Scientist: The target is a cyclase/dehydrase from Exiguobacterium, or possibly one domain of it: MNRFYSETKVPATKDQAWFFLSDAKALTGMTTFPKVQTIGDTRTYAGNTIQLKVGVPPFFVKWDSIIPMVGKDAFVDVGVKVPFPFSAWCHTHRVEERPDGVYMIDDLIYKSYLPKVLVDLFILKPMFQQRKQAILHHFSS

The starting antibody Fv, numbered sequentially along each chain, is: VH: QVQLVQSGAEVKKPGASVKVSCKAFGYIYKDVKIHWVRQAPGQGLEWVGWISHDDGETNYAQKFQGRVTMTRDTSISTAYMELSRLRSDDTAVYYCARDGSFSNYLKIWGQGTMVTVSS VL: DIQMTQSPSSVSASVGDRVTIACRASESITNRLNWYQQRPGKAPQLLIYAASILQGGVPSRFSGSGSGTDFTLTINSLQPEDFATYYCQQDYGDPATFGGGTKLEIK

Predicted starting complex, target first:
């Protein structure tokens, strides 16, 4: 199992950061490339299935996950149908209040058909960098 | 600072149409929606619908289906609401408002446009 | 549609008083409840979203609580500028619906 970790210090209160995670539309609405389309109920609650289509028109792939639990300051999504190169996906979303501010944490455990170094460098790092920029833009406006 | 500025008051006869504009100053996210909410004199707030800035997708309250049309012109950052076949009970102040992008809470409001329908 | 019931419809109070306004949803809306203030002749302004999160610039004397179907707005130590009409709104369902409003008047 491979791990990828990303954190974003946000100019927001813990409650504001947690509310941002309450619906997958918060990030998908800000993502311009690749395009992400939501299907059905996108709210964050235990037992919900988050159904996405990811890609560039007209070519989309499905990305489906289930939310097995929602805690006070964290929730987990587990891949049910994930696109190549992934074979397993377990993503912990957490909000952490530290002495110097509030942090939004992405803690990913995954498996892939490609080596970790390549997946991290060419897929995950760009993906989570874009996610970081979207989060910062949201809270700055 | 984002501001929404609406067109001026309108007086219309029953059966006519009215088109209200809502111009955004400052900047607009691609993923925000412009909502329209009306308020009859002495009454509460009533949601009419929204239009997505990015793709022009609309969602109308059932009460207004078939009479309301929402459009936008992204080149001048302006949304429009047109209400047809006006009745006296359409007399109200019509507000535009910008949401918080992923939810429908109404963050920034225009000043309102009075539409009066009388014979 | 999800129906929102506000109570009371009006309340008289004095500067410095504590006032509580109730809002009830016809079905569970989780925490998807927002509060607006409307001063006479002005557009509404957002006070609180997600039941309890203060919008930026809103004085701390305003607070919101509740979940599910029952929600409250509390104003501690009323100021002259707080005499207005207050609306709740749910954004859980479609269409987003408003309560009937509560008029807060000076005694």

Colleague: Every structure and binding effect described here comes from computation, not from measurement.

Scientist: The first step changes VH phenylalanine 102 to valine. What does that do?

Colleague: VH Phe102, in CDR-H3, rests against Phe19, Phe20, Lys25 and Ala26 on a helical part of the target. The valine variant is predicted to bind worse, so the starting design remains our reference, the best so far. The model cannot place this variant reliably. A short, branched side chain probably covers too little of the surface that the ring spans.

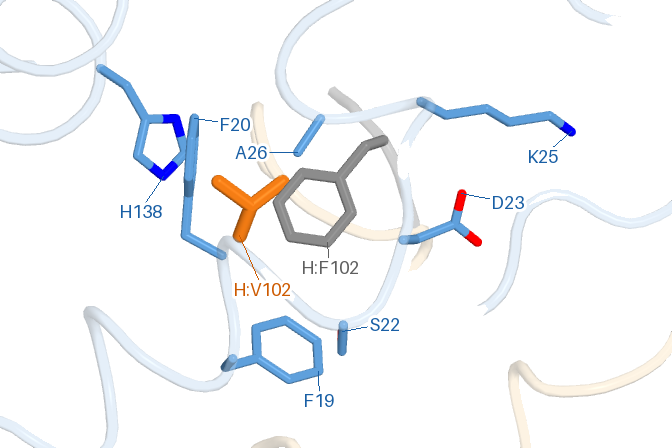
VH phenylalanine 102 to valine, overlaid on the reference pose, with the old side chain gray, the new one orange and target residues, including Phe19, Phe20, Lys25 and Ala26, blue. Throughout, dashed lines are the polar contacts of just the one model drawn; a bond that most other predictions lack is treated as absent in the text.

Scientist: What about VL tyrosine 92 to aspartate?

Colleague: This CDR-L3 tyrosine only grazes target Arg43. The mutation is predicted to be helpful and becomes part of the reference. Aspartate forms a salt bridge with that arginine, so the gain likely comes from turning a marginal contact into a pairing of opposite charges.

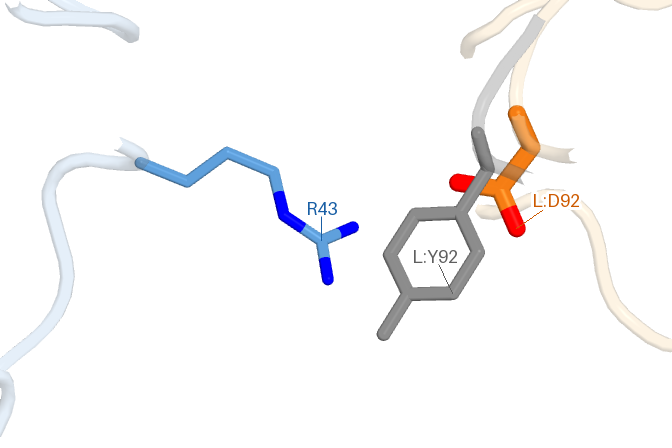
VL tyrosine 92 to aspartate, beside target Arg43.

Scientist: And VH phenylalanine 102 to lysine?

Colleague: In the updated reference, the ring contacts target Phe19, Asp23, Lys25 and Ala26. Lysine is predicted to destabilize the complex severely, and the reference stays. No dependable pose emerges. Presumably a flexible, charged chain is a poor substitute for a flat nonpolar ring, especially near the positive charge of target Lys25.

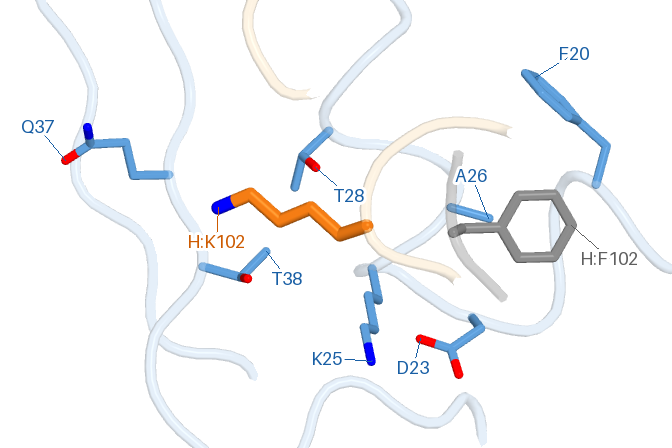
VH phenylalanine 102 to lysine, with target residues including Phe20, Asp23, Lys25 and Ala26.

Scientist: How does VL leucine 54 to phenylalanine fare?

Colleague: VL Leu54, in CDR-L2, makes a hydrogen bond through its backbone to target Gln16. The variant is predicted to bind better and takes over as the reference. That bond persists, and elsewhere VL Arg32 gains a salt bridge with target Asp23. The larger side chain may subtly shift how VL sits, but its own contacts do not explain the gain.

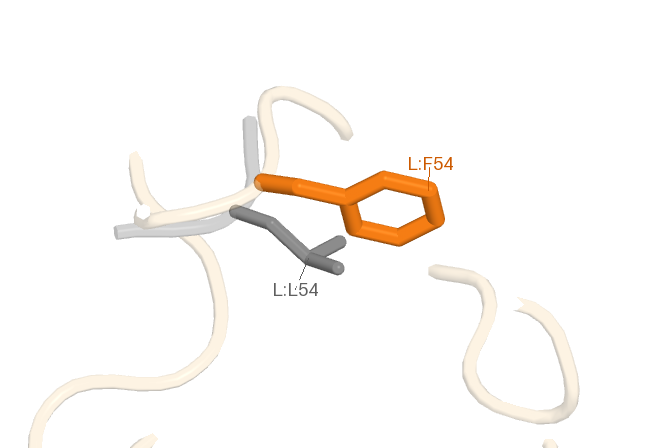
VL leucine 54 to phenylalanine, with no target residue near enough to be drawn.

Scientist: What happens with VH lysine 30 to threonine?

Colleague: This CDR-H1 lysine lies near target Lys35, another positive charge. The mutation is predicted to be harmless but to bring no real gain, so the reference keeps lysine. Threonine just brushes target Gly29. Removing the like-charge pair seems to achieve little, perhaps because two flexible lysines can already avoid each other.

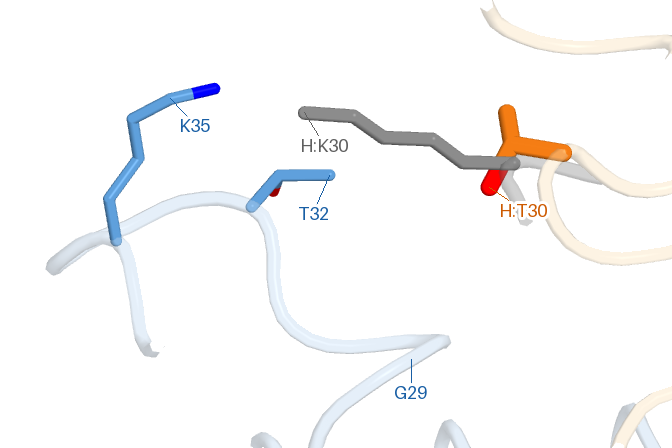
VH lysine 30 to threonine, with target Gly29, Thr32 and Lys35.

Scientist: And the step from VH lysine 107 to aspartate?

Colleague: VH Lys107, in CDR-H3, donates a hydrogen bond to the backbone of target Ser141. By the model, the variant is far less likely to bind, and it is dropped. Aspartate finds no consistent partner on the target, and VL Arg32 loses its contact with target Phe19. The likely cause is that a short, negative side chain can neither reach as far nor donate that bond.

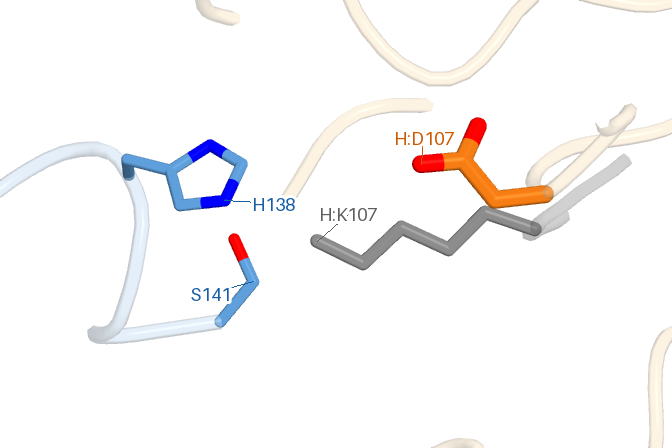
VH lysine 107 to aspartate, with target His138 and Ser141.

Scientist: What does VH lysine 30 to glutamine do?

Colleague: The lysine still sits close to target Lys35. With glutamine the design is predicted to bind worse, leaving the reference unchanged. The new side chain makes only a glancing contact with target Thr32, which does not account for the loss. As with threonine, removing an apparent repulsion yields no predicted benefit.

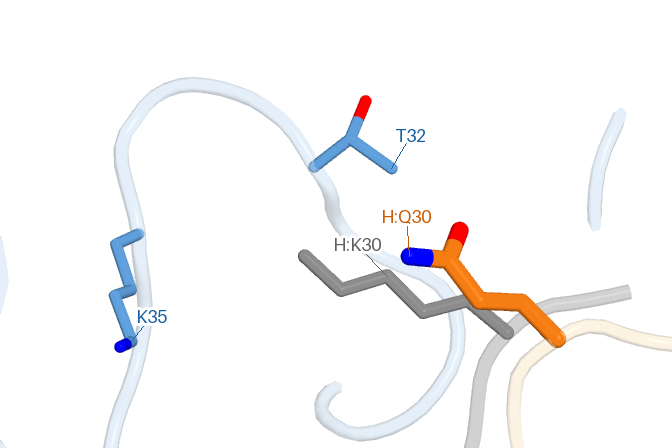
VH lysine 30 to glutamine, with target Thr32 and Lys35.

Scientist: How about VH phenylalanine 102 to tryptophan?

Colleague: The phenylalanine now lies against target Phe19, Phe20, Asp23, Lys25 and Ala26. This mutation is predicted to be harmful and is not kept. Tryptophan retains those contacts except the one with Asp23. An aromatic side chain can apparently still occupy the site, but the larger double ring probably matches its shape less well.

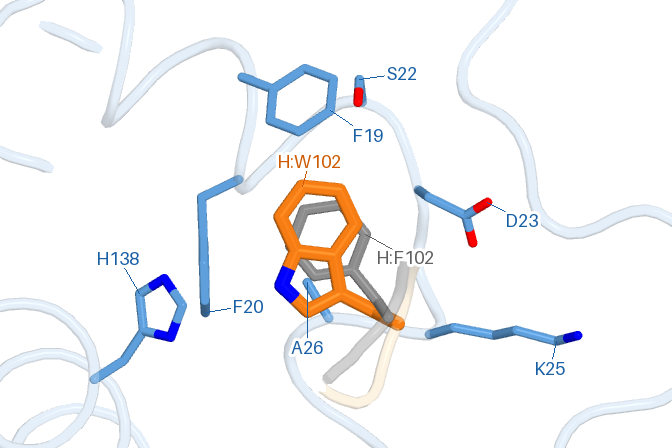
VH phenylalanine 102 to tryptophan, with target residues including Phe19, Phe20, Asp23, Lys25 and Ala26.

Scientist: What follows from VL isoleucine 53 to lysine?

Colleague: VL Ile53, in CDR-L2, nestles against target Asp15, Gln16 and Phe19. Lysine is predicted to destabilize the complex greatly, so isoleucine stays. The variant has no trustworthy placement. Although target Asp15 offers an opposite charge, the nonpolar contact with Phe19 probably matters more.

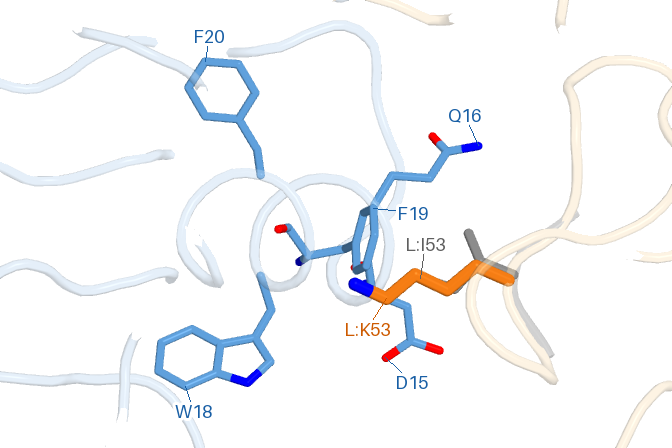
VL isoleucine 53 to lysine, overlaid on the reference pose, with target residues including Asp15, Gln16 and Phe19.

Scientist: And VH phenylalanine 102 to tyrosine?

Colleague: The ring again starts among target Phe19, Phe20, Asp23, Lys25 and Ala26. The tyrosine variant is predicted to bind far worse, and the reference holds. The model settles on no convincing arrangement. Tyrosine adds only a hydroxyl, so the site may lack either the room or a hydrogen-bond partner for it. Both replacements with a polar tip, lysine and tyrosine, fare worse than valine or tryptophan.

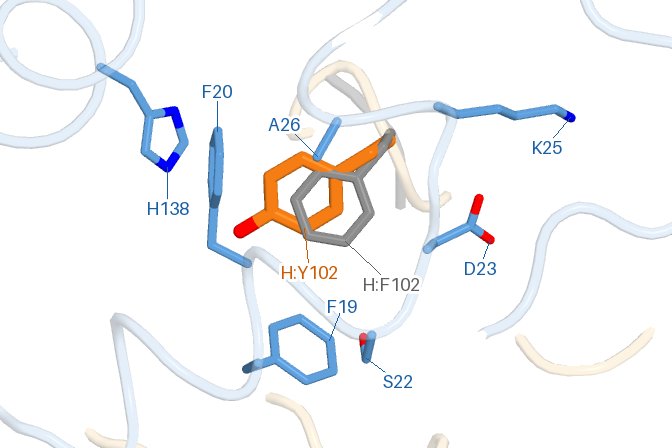
VH phenylalanine 102 to tyrosine, with target residues including Phe19, Phe20, Ala26 and His138.

Scientist: What about VL arginine 32 to glutamate?

Colleague: This CDR-L1 arginine leans on target Phe19 and forms a salt bridge with Asp23, though it is also near the target's positive Arg43. The mutation is predicted to be very harmful, so arginine is retained. The new contacts are too uncertain to describe. Reversing the charge likely turns attraction to target Asp23 into repulsion, outweighing any relief near Arg43.

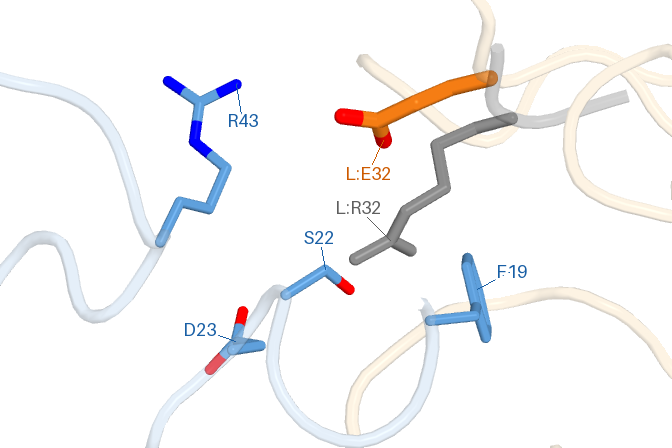
VL arginine 32 to glutamate, with target Phe19, Ser22, Asp23 and Arg43.

Scientist: How does VL isoleucine 53 to asparagine turn out?

Colleague: Isoleucine contacts target Asp15, Gln16 and Phe19, as before. Asparagine makes the design much less likely to bind, by the model, and the reference stands. Again there is no reliable pose. With both a long, charged side chain and a compact, polar one disfavored, this position appears to need hydrophobic packing.

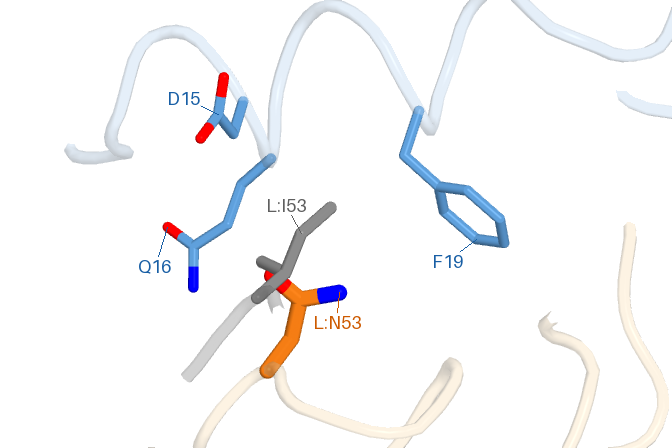
VL isoleucine 53 to asparagine, with target Asp15, Gln16 and Phe19.

Scientist: What does the step from VH serine 103 to leucine give?

Colleague: VH Ser103, in CDR-H3, scarcely reaches target Phe19. The variant is predicted to bind much worse and is set aside. Leucine does press against Phe19, but VH Phe102 loses target Phe20, and VL Arg32 is no longer close to target Phe19 or Arg43. The added bulk probably pushes neighboring binder residues out of position.

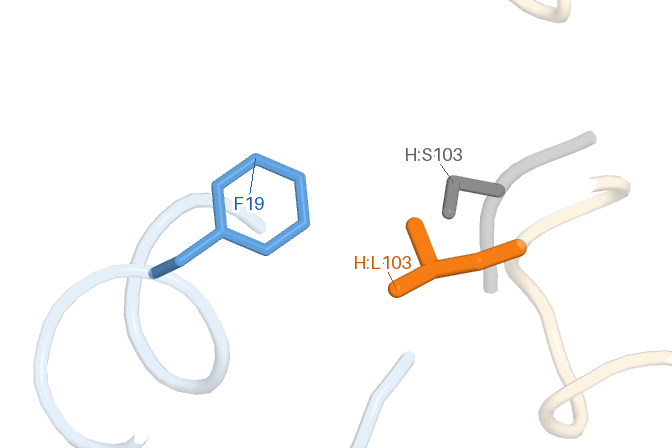
VH serine 103 to leucine, beside target Phe19.

Scientist: And VH serine 103 to alanine?

Colleague: The serine has the same faint contact with target Phe19. Alanine is predicted to stabilize the complex, and this variant becomes the reference. Its methyl group sits against the Phe19 ring. Taken with the leucine result, this suggests a tight space that suits a nonpolar group only if it is small.

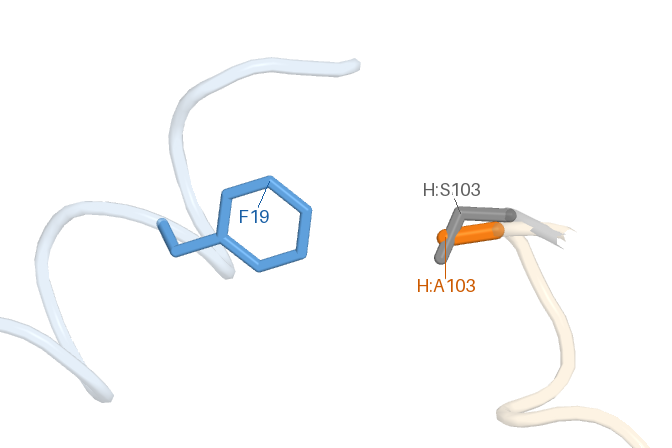
VH serine 103 to alanine, beside target Phe19.

Scientist: Which design comes out best overall?

Colleague: The one combining VL tyrosine 92 to aspartate, VL leucine 54 to phenylalanine and VH serine 103 to alanine. It is predicted to bind far better than the start, with moderate confidence in the modelled interface. Its sequence is: VH: QVQLVQSGAEVKKPGASVKVSCKAFGYIYKDVKIHWVRQAPGQGLEWVGWISHDDGETNYAQKFQGRVTMTRDTSISTAYMELSRLRSDDTAVYYCARDGSFANYLKIWGQGTMVTVSS VL: DIQMTQSPSSVSASVGDRVTIACRASESITNRLNWYQQRPGKAPQLLIYAASIFQGGVPSRFSGSGSGTDFTLTINSLQPEDFATYYCQQDDGDPATFGGGTKLEIK

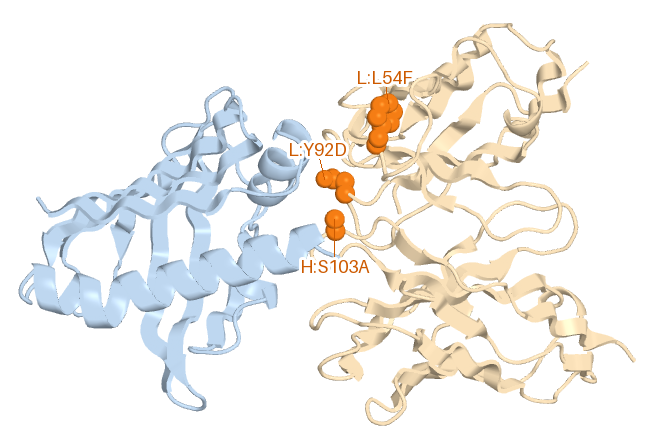
The whole final complex, with the target pale blue, the binder pale orange and the side chains that differ from the start as orange spheres.

Scientist: So what does this target want from a binder?

Colleague: The predictions favor a snug, largely nonpolar surface around target Phe19. That means phenylalanine at VH 102, which also reaches target Phe20, Lys25 and Ala26, a small alanine at VH 103, and a hydrophobic isoleucine at VL 53. VL Tyr49 and Ala50 also contact Phe19, while VH Tyr29 meets target His137 and Ser141 and VH Asp31 meets Gly29, though no step tests these positions.

Around that patch, they favor matched polar partners: VL Arg32 for target Asp23, VL Asp92 for target Arg43, and VH Lys107 for the backbone of target Ser141. Phenylalanine is preferred to leucine at VL 54, possibly through an indirect effect.

They disfavor resizing VH 102 or giving it a polar tip, adding bulk at VH 103, placing polar side chains at VL 53, and reversing the charge at VL 32 or VH 107. At VH 30, neither neutral replacement is predicted to improve on lysine, so a nearby like charge is not by itself a reason to mutate.